# Minibinder variants against the ribonuclease P protein

A phenylalanine on a short helix marked this site on the protein component of ribonuclease P from Gammaproteobacteria. Hydrophobic strand residues lay beside it, and charged side chains lined the edges.

Target sequence: MSTEAFPKTARLLNARDYKPVFDHSRYKVSNKHFLFLATASQARRPRIGLVIAKKHIPKAVQRNRLKRALREAFRLHQANIPLIDIVVLARKDADKLPPVELRSMINKLIDDIITREARDTKEKDKKATRQQETLHK

Starting minibinder, 69 residues: QEAGEQRKAFKEMKAGALRRFQEMKDRGMDRREGERMLRQLRRAEKRSFPAAMQALIEFNAHLLLLLAQ

Structure prediction before any mutation:
Amino acid sequence: MSTEAFPKTARLLNARDYKPVFDHSRYKVSNKHFLFLATASQARRPRIGLVIAKKHIPKAVQRNRLKRALREAFRLHQANIPLIDIVVLARKDADKLPPVELRSMINKLIDDIITREARDTKEKDKKATRQQETLHK
Amino acid sequence: QEAGEQRKAFKEMKAGALRRFQEMKDRGMDRREGERMLRQLRRAEKRSFPAAMQALIEFNAHLLLLLAQ
């Protein structure tokens, strides 16, 4: 069994990786249990960083359960995720979600970010085309 | 050069967290947990850069959760 199912290249690792997401996130999706922050990535693939604080989720087994669920959902969606970096912040009581509801909630949050980014890209492409046409007029 | 860029990014990220913490204080929000996390960050800075980085990420996350709501 491979120990590299979630490669280092898919992770936010350091200050250079986290700072842009914290300082100028373009997409913020929140509910009772999670806050997802995302912005354009400097990498050649989507990446994810997980902030599951002991203060919010006291039991280590529950923190690991949340980490596994988030990584699995990210892995299953990665072909459809654009070049963005995502930071996930777990809120208090996120560890109380049953497994099916947890999985469903995470998938919906990821899908929401994908939809928002796709909309923004489409609008930017329309603006660039109109500006290019104007300059060539 | 890589190490210098990581230290620079850390310093800027810390400055941003301190600005968010000050905003929280200016708005009269409960600052007790933020003060605890800042102390934890200062302790972690004495231990190692990886420890400092983890503490700073958690401090920023706490502030963003409260201020972004």

Every structure here, and every gain, loss or tie, was estimated by computation rather than measured. Each variant was made from the running best, and all swaps were in the binder.

## Glu58→Arg

Glu58, on binder helix 3, only grazed target Val51. The calculation strongly favored arginine here, and the variant became the running best. Arg58 made no lasting contact with the target, so the contacts did not explain the gain.

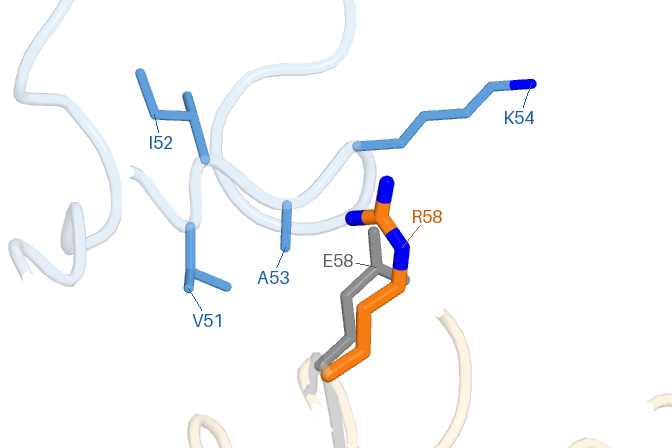
Glu58→Arg, with the old side chain in gray, the new one in orange and target Val51, Ile52, Ala53 and Lys54 in blue. Only one of the repeated predictions is pictured each time, with dashes for its possible hydrogen bonds; a bond that most other predictions lack is treated as absent in the text.

## Gln6→Phe

On helix 1, Gln6 lay against target Asn14 and Arg16, hydrogen bonding to Asn14 and to the backbone of Ala15 and Arg16. Phenylalanine was disfavored by the calculation. The ring kept the packing but could not form the hydrogen bonds, which probably accounted for the loss.

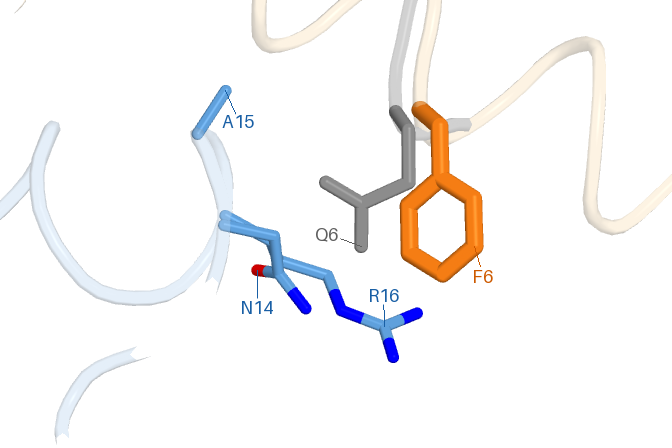
Gln6→Phe beside target Asn14, Ala15 and Arg16.

## Ile57→Leu/Asn60→Leu

From helix 3, Ile57 touched target Tyr18, Phe22 and Val51, while Asn60 rested on Phe22. The calculation disfavored the pair. Both leucines kept those partners and binder Met13 reached target Ala15, but binder Arg20 lost its salt bridge to target Asp23. A small shift in fit may have been responsible, though neither swap was tested alone.

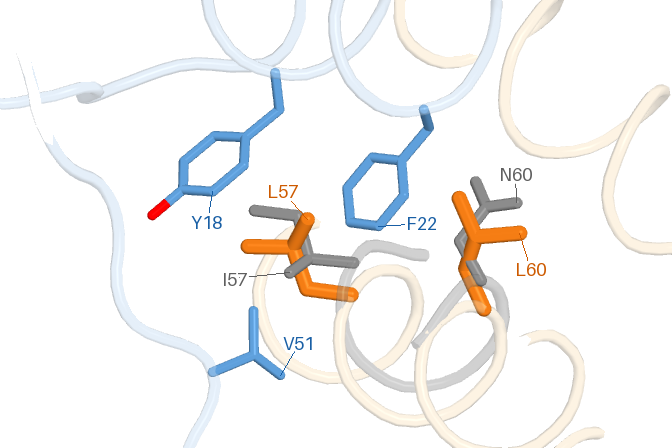
Ile57→Leu/Asn60→Leu with target Tyr18, Phe22 and Val51.

## Phe10→Asn/Leu64→Phe

Phe10 on helix 1 hardly reached target Ala15, and Leu64 on helix 3 leaned on target Phe22. This variant was strongly disfavored. Phe64 added target Leu37, but binder Gln6 and Arg20 both lost hydrogen bonds. Removing the Phe10 ring may have loosened the binder's own core, or the larger residue at 64 may have displaced the helices.

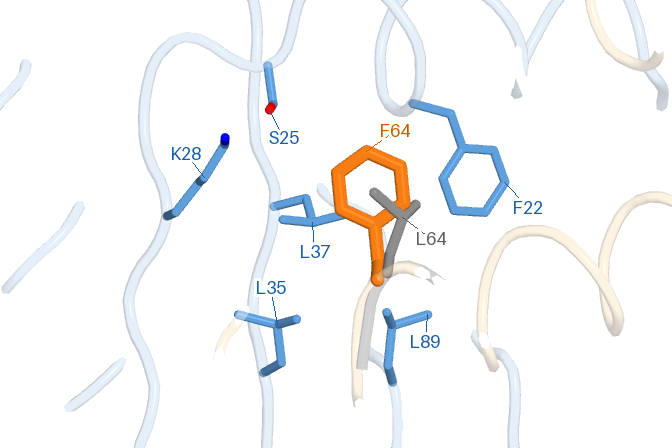
Leu64→Phe among target Phe22, Leu35, Leu37 and Leu89.

## Ile57→Ala/Ala68→Ile

Ile57 covered target Tyr18, Phe22 and Val51, and Ala68, near the end of helix 3, met target Leu35. The calculation disfavored these swaps by a wide margin and gave no reliable bound arrangement. Alanine may have left a hydrophobic gap, or isoleucine may have crowded the helix end.

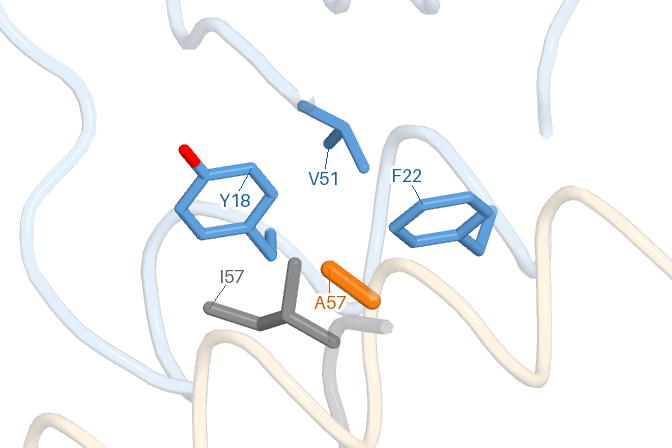
Ile57→Ala with target Tyr18, Phe22 and Val51.

## Gln6→Trp

Tryptophan replaced the glutamine that hydrogen bonded along target Asn14, Ala15 and Arg16. It was heavily disfavored by the calculation. Trp6 retained only the packing against Arg16. As with phenylalanine, a bulky ring seemed a poor substitute for an amide that could pair with the target backbone.

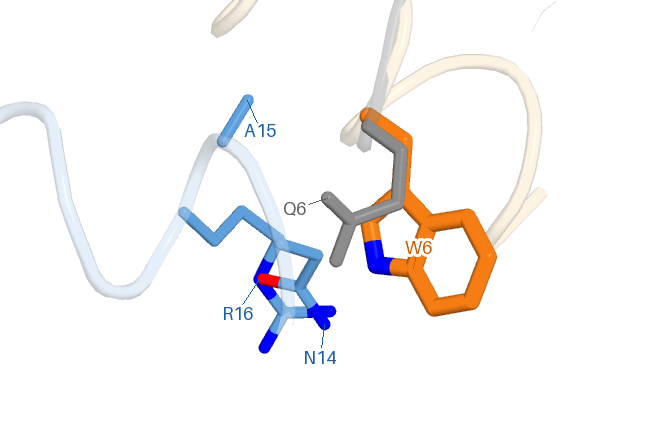
Gln6→Trp next to target Asn14, Ala15 and Arg16.

## Ala61→Val/Ala68→Leu

On helix 3, Ala61 sat against target Val51 and Leu89, and Ala68 against target Leu35. The calculation was essentially indifferent, so the running best stayed. Val61 touched target Phe22 and Leu89, and Leu68 reached target Lys28. Binder Ile57 and Leu65 lost target Val51 and Leu89, respectively, suggesting that the added bulk merely traded contacts.

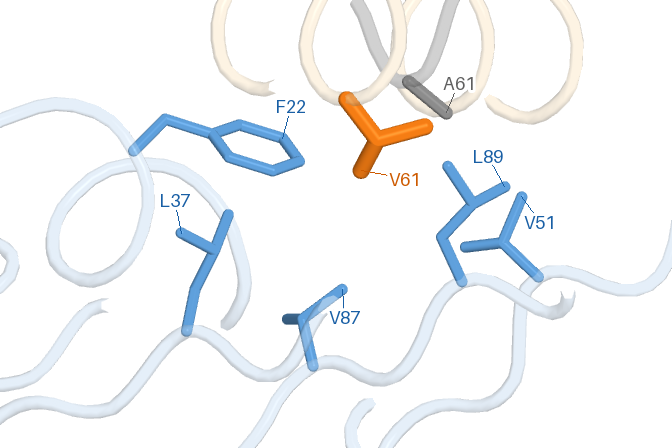
Ala61→Val amid target Phe22, Leu37, Val51 and Leu89.

## Glu5→Met/Met13→Arg

On helix 1, Glu5 formed a salt bridge with target Arg16, and Met13 lay across target Tyr18, Lys19 and Phe22. The variant was strongly disfavored, and it could not be placed on the target with confidence. Arginine probably suited the aromatic patch beside Lys19 poorly, although the removal of Glu5 could also have mattered.

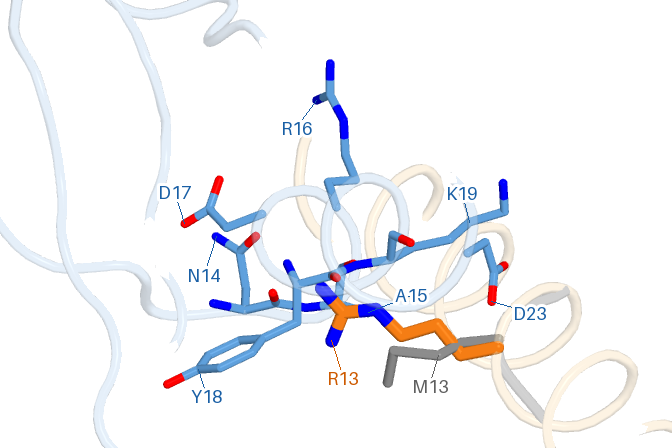
Met13→Arg, overlaid on the earlier design's pose, near target Ala15, Tyr18, Lys19 and Asp23.

## Glu5→Arg/Leu64→His

Glu5 paired with target Arg16, while Leu64 made nonpolar contact with target Phe22. Favored by the calculation, this variant became the running best. His64 touched target Phe22 and Leu37 and hydrogen bonded to the Phe22 backbone. Arg5 lay against Arg16 despite their like charges, and binder Glu2 gained a salt bridge to that target arginine. The new polar contacts may have outweighed the repulsion, but neither swap could be credited separately.

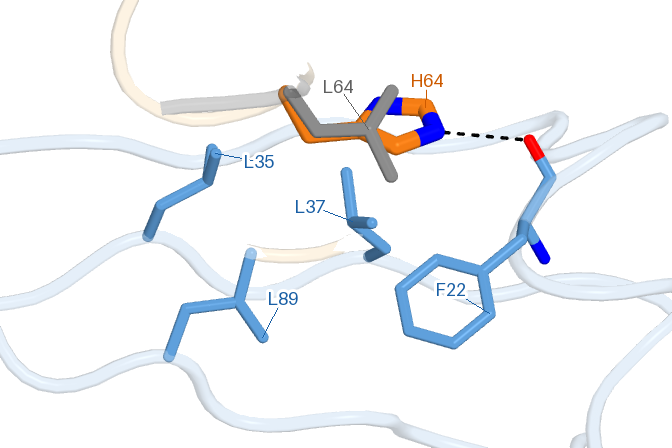
Leu64→His with target Phe22, Leu35, Leu37 and Leu89.

## Arg5→Asp/Met13→Trp

Arg5 ran alongside target Arg16, and Met13 now contacted target Ala15, Tyr18 and Lys19. The calculation strongly disfavored the combination. Asp5 found no stable partner despite its complementary charge. Trp13 added target Phe22, but binder Gln6 lost its hydrogen bonds to the target backbone, perhaps because the large indole shifted helix 1.

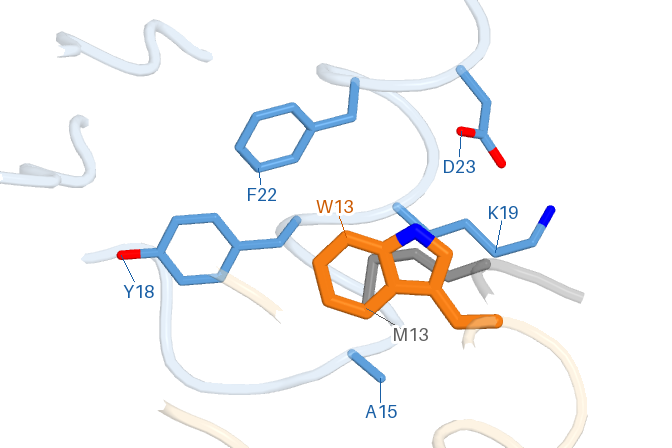
Met13→Trp beside target Ala15, Tyr18, Lys19 and Phe22.

## Arg20→Lys/Leu65→Phe

Arg20 on helix 1 bonded to the target's Phe22 backbone and Asp23 side chain. Leu65 on helix 3 nestled against target Leu35, Leu89 and Arg91. These swaps were sharply disfavored. Phe65 kept the same neighbors, but Lys20 only brushed Phe22, and binder His62 lost a hydrogen bond to target Lys55. Lysine may have lacked the reach and bonding geometry of arginine, though the new ring could have contributed.

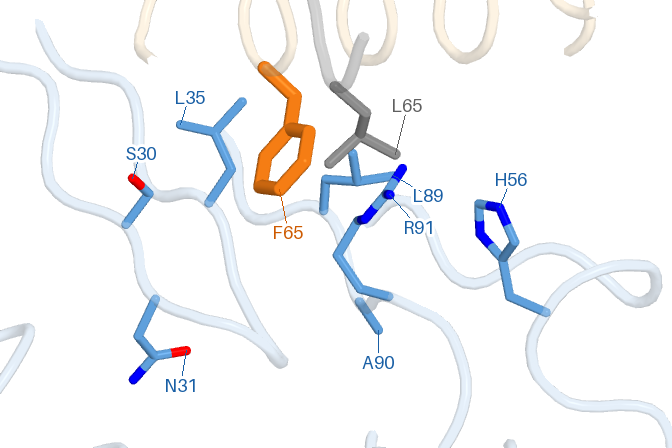
Leu65→Phe among target Leu35, Leu89 and Arg91.

## Glu33→Asp/Ala68→Gly

Glu33 on helix 2 made a salt bridge to target Lys55, and Ala68 touched target Leu35. The shorter pair was disfavored by the calculation. Asp33 preserved the bridge, but Gly68 lost its contact, and binder His62 no longer bonded to Lys55. Either loss, or the low helix propensity of glycine, could have explained the result.

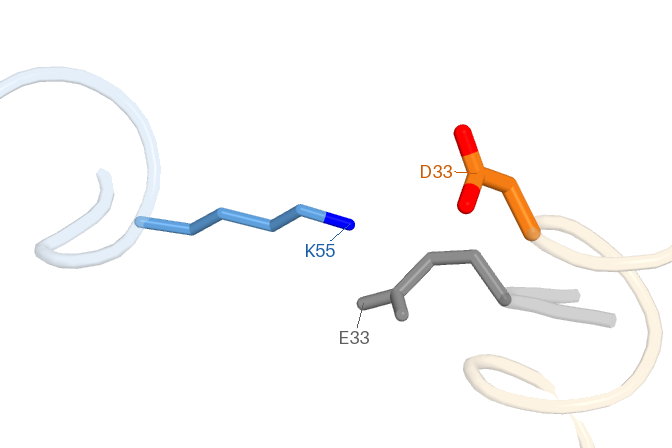
Glu33→Asp with target Lys55.

## Glu12→Gln/Met13→Lys

Glu12 on helix 1 formed a salt bridge with target Lys19, while its neighbor Met13 covered target Ala15, Tyr18 and Lys19. The calculation strongly disfavored the variant and yielded no dependable complex. As in the variant carrying Arg13, an acid was removed and a positive charge introduced near Lys19, so repulsion was a plausible cause.

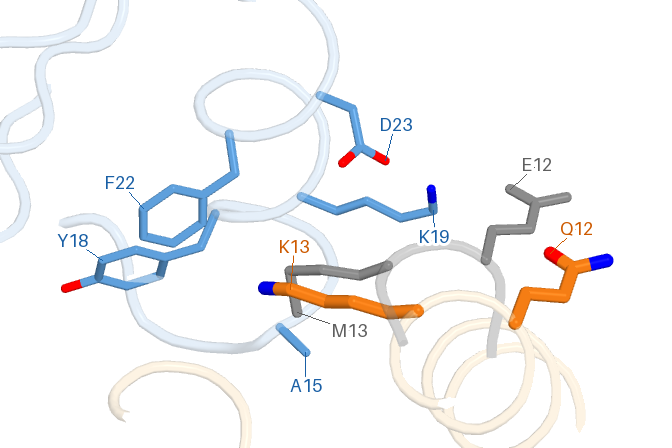
Glu12→Gln/Met13→Lys near target Tyr18, Lys19 and Phe22.

## Lys11→Arg/Met53→Leu

Lys11 on helix 1 had no persistent target partner, and Met53 on helix 3 touched target Asn14, Ala15 and Tyr18. The calculation favored the pair, making it the running best. Arg11 also stayed off the target, and Leu53 kept only Asn14 and Ala15. The contacts offered no clear explanation, though the less flexible leucine or a steadier helix 1 might have helped.

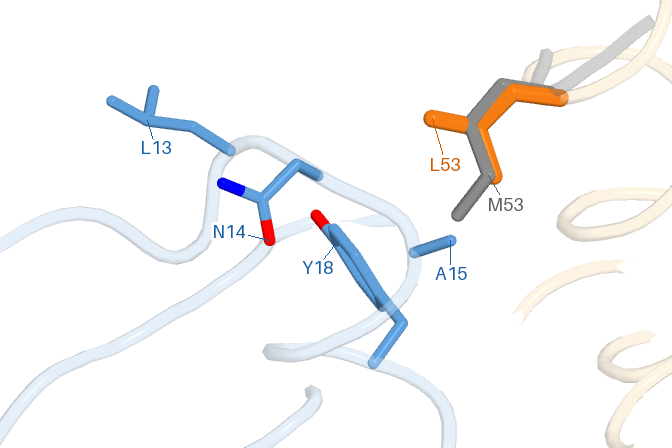
Met53→Leu beside target Leu13, Asn14, Ala15 and Tyr18.

## Ile57→Met/Leu65→Trp

Ile57 bridged target Tyr18, Phe22 and Val51, and Leu65 lay on target Leu35, Leu89 and Arg91. Together the swaps were strongly disfavored. Met57 lost Val51, while Trp65 left Leu89 and reached target His33 and Phe34. Binder Arg20 and His62 also lost hydrogen bonds, suggesting that the new shapes unsettled the wider interface.

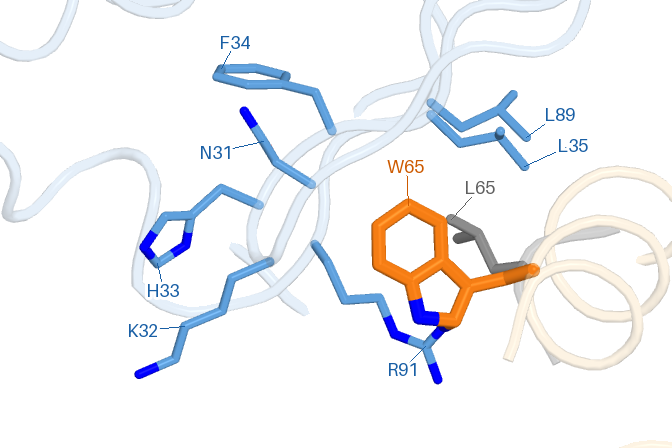
Leu65→Trp with target His33, Phe34, Leu35, Leu89 and Arg91.

## Arg5→Leu

Arg5 rested against the similarly charged target Arg16. Leucine was neither favored nor disfavored by the calculation, and the running best was kept. Leu5 preserved the packing without the repulsion, while binder Glu12 lost its salt bridge to target Lys19. These effects may have canceled, or charge at this position may have mattered little.

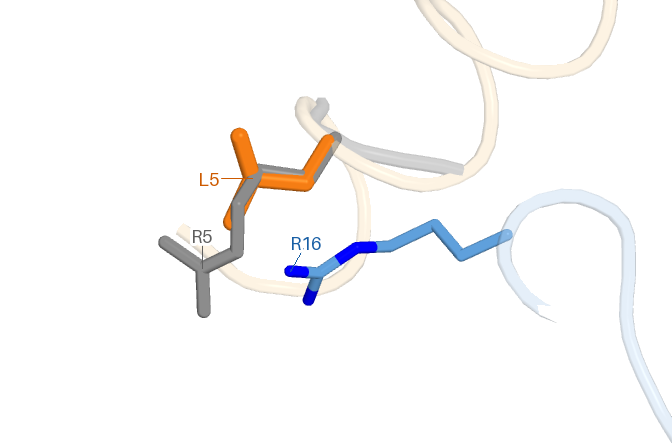
Arg5→Leu next to target Arg16.

## Glu5→Arg/Lys11→Arg/Met53→Leu/Glu58→Arg/Leu64→His

The overall best design carried these five swaps. The calculation strongly favored it over the start, and its interface was predicted with confidence.

Final sequence: QEAGRQRKAFREMKAGALRRFQEMKDRGMDRREGERMLRQLRRAEKRSFPAALQALIRFNAHLHLLLAQ

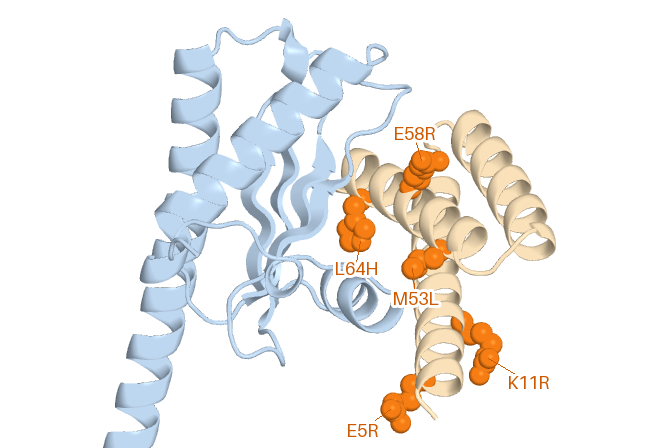
The final complex, with the target in pale blue, the binder in pale orange and side chains that differ from the start as orange spheres.

## What the target wanted from a binder

The predictions favored a helix 3 with modestly sized aliphatic side chains, with Ile57, Ala61 and Leu65 covering the target surface around Tyr18, Phe22, Leu35, Val51 and Leu89. Leu53 and the hydrogen-bonding His64 each arrived in a favored pair. Arginine was strongly preferred to glutamate at binder position 58, without an evident contact to explain it.

On helix 1, the clearest predicted preference was for the Gln6 amide against the target backbone. The favored designs also kept a flexible, nonpolar Met13, an Arg20 bonded to the backbone of target Phe22, and the acids Glu12 and, on helix 2, Glu33 facing target Lys19 and Lys55. Binder position 5 accepted arginine or leucine.

The predictions argued against aromatic rings at binder position 6. With less certainty, because the swaps came in pairs, they also disfavored positive charge or tryptophan at 13, large rings at 65, glycine at 68, and replacement of Phe10, Arg20 or Ile57.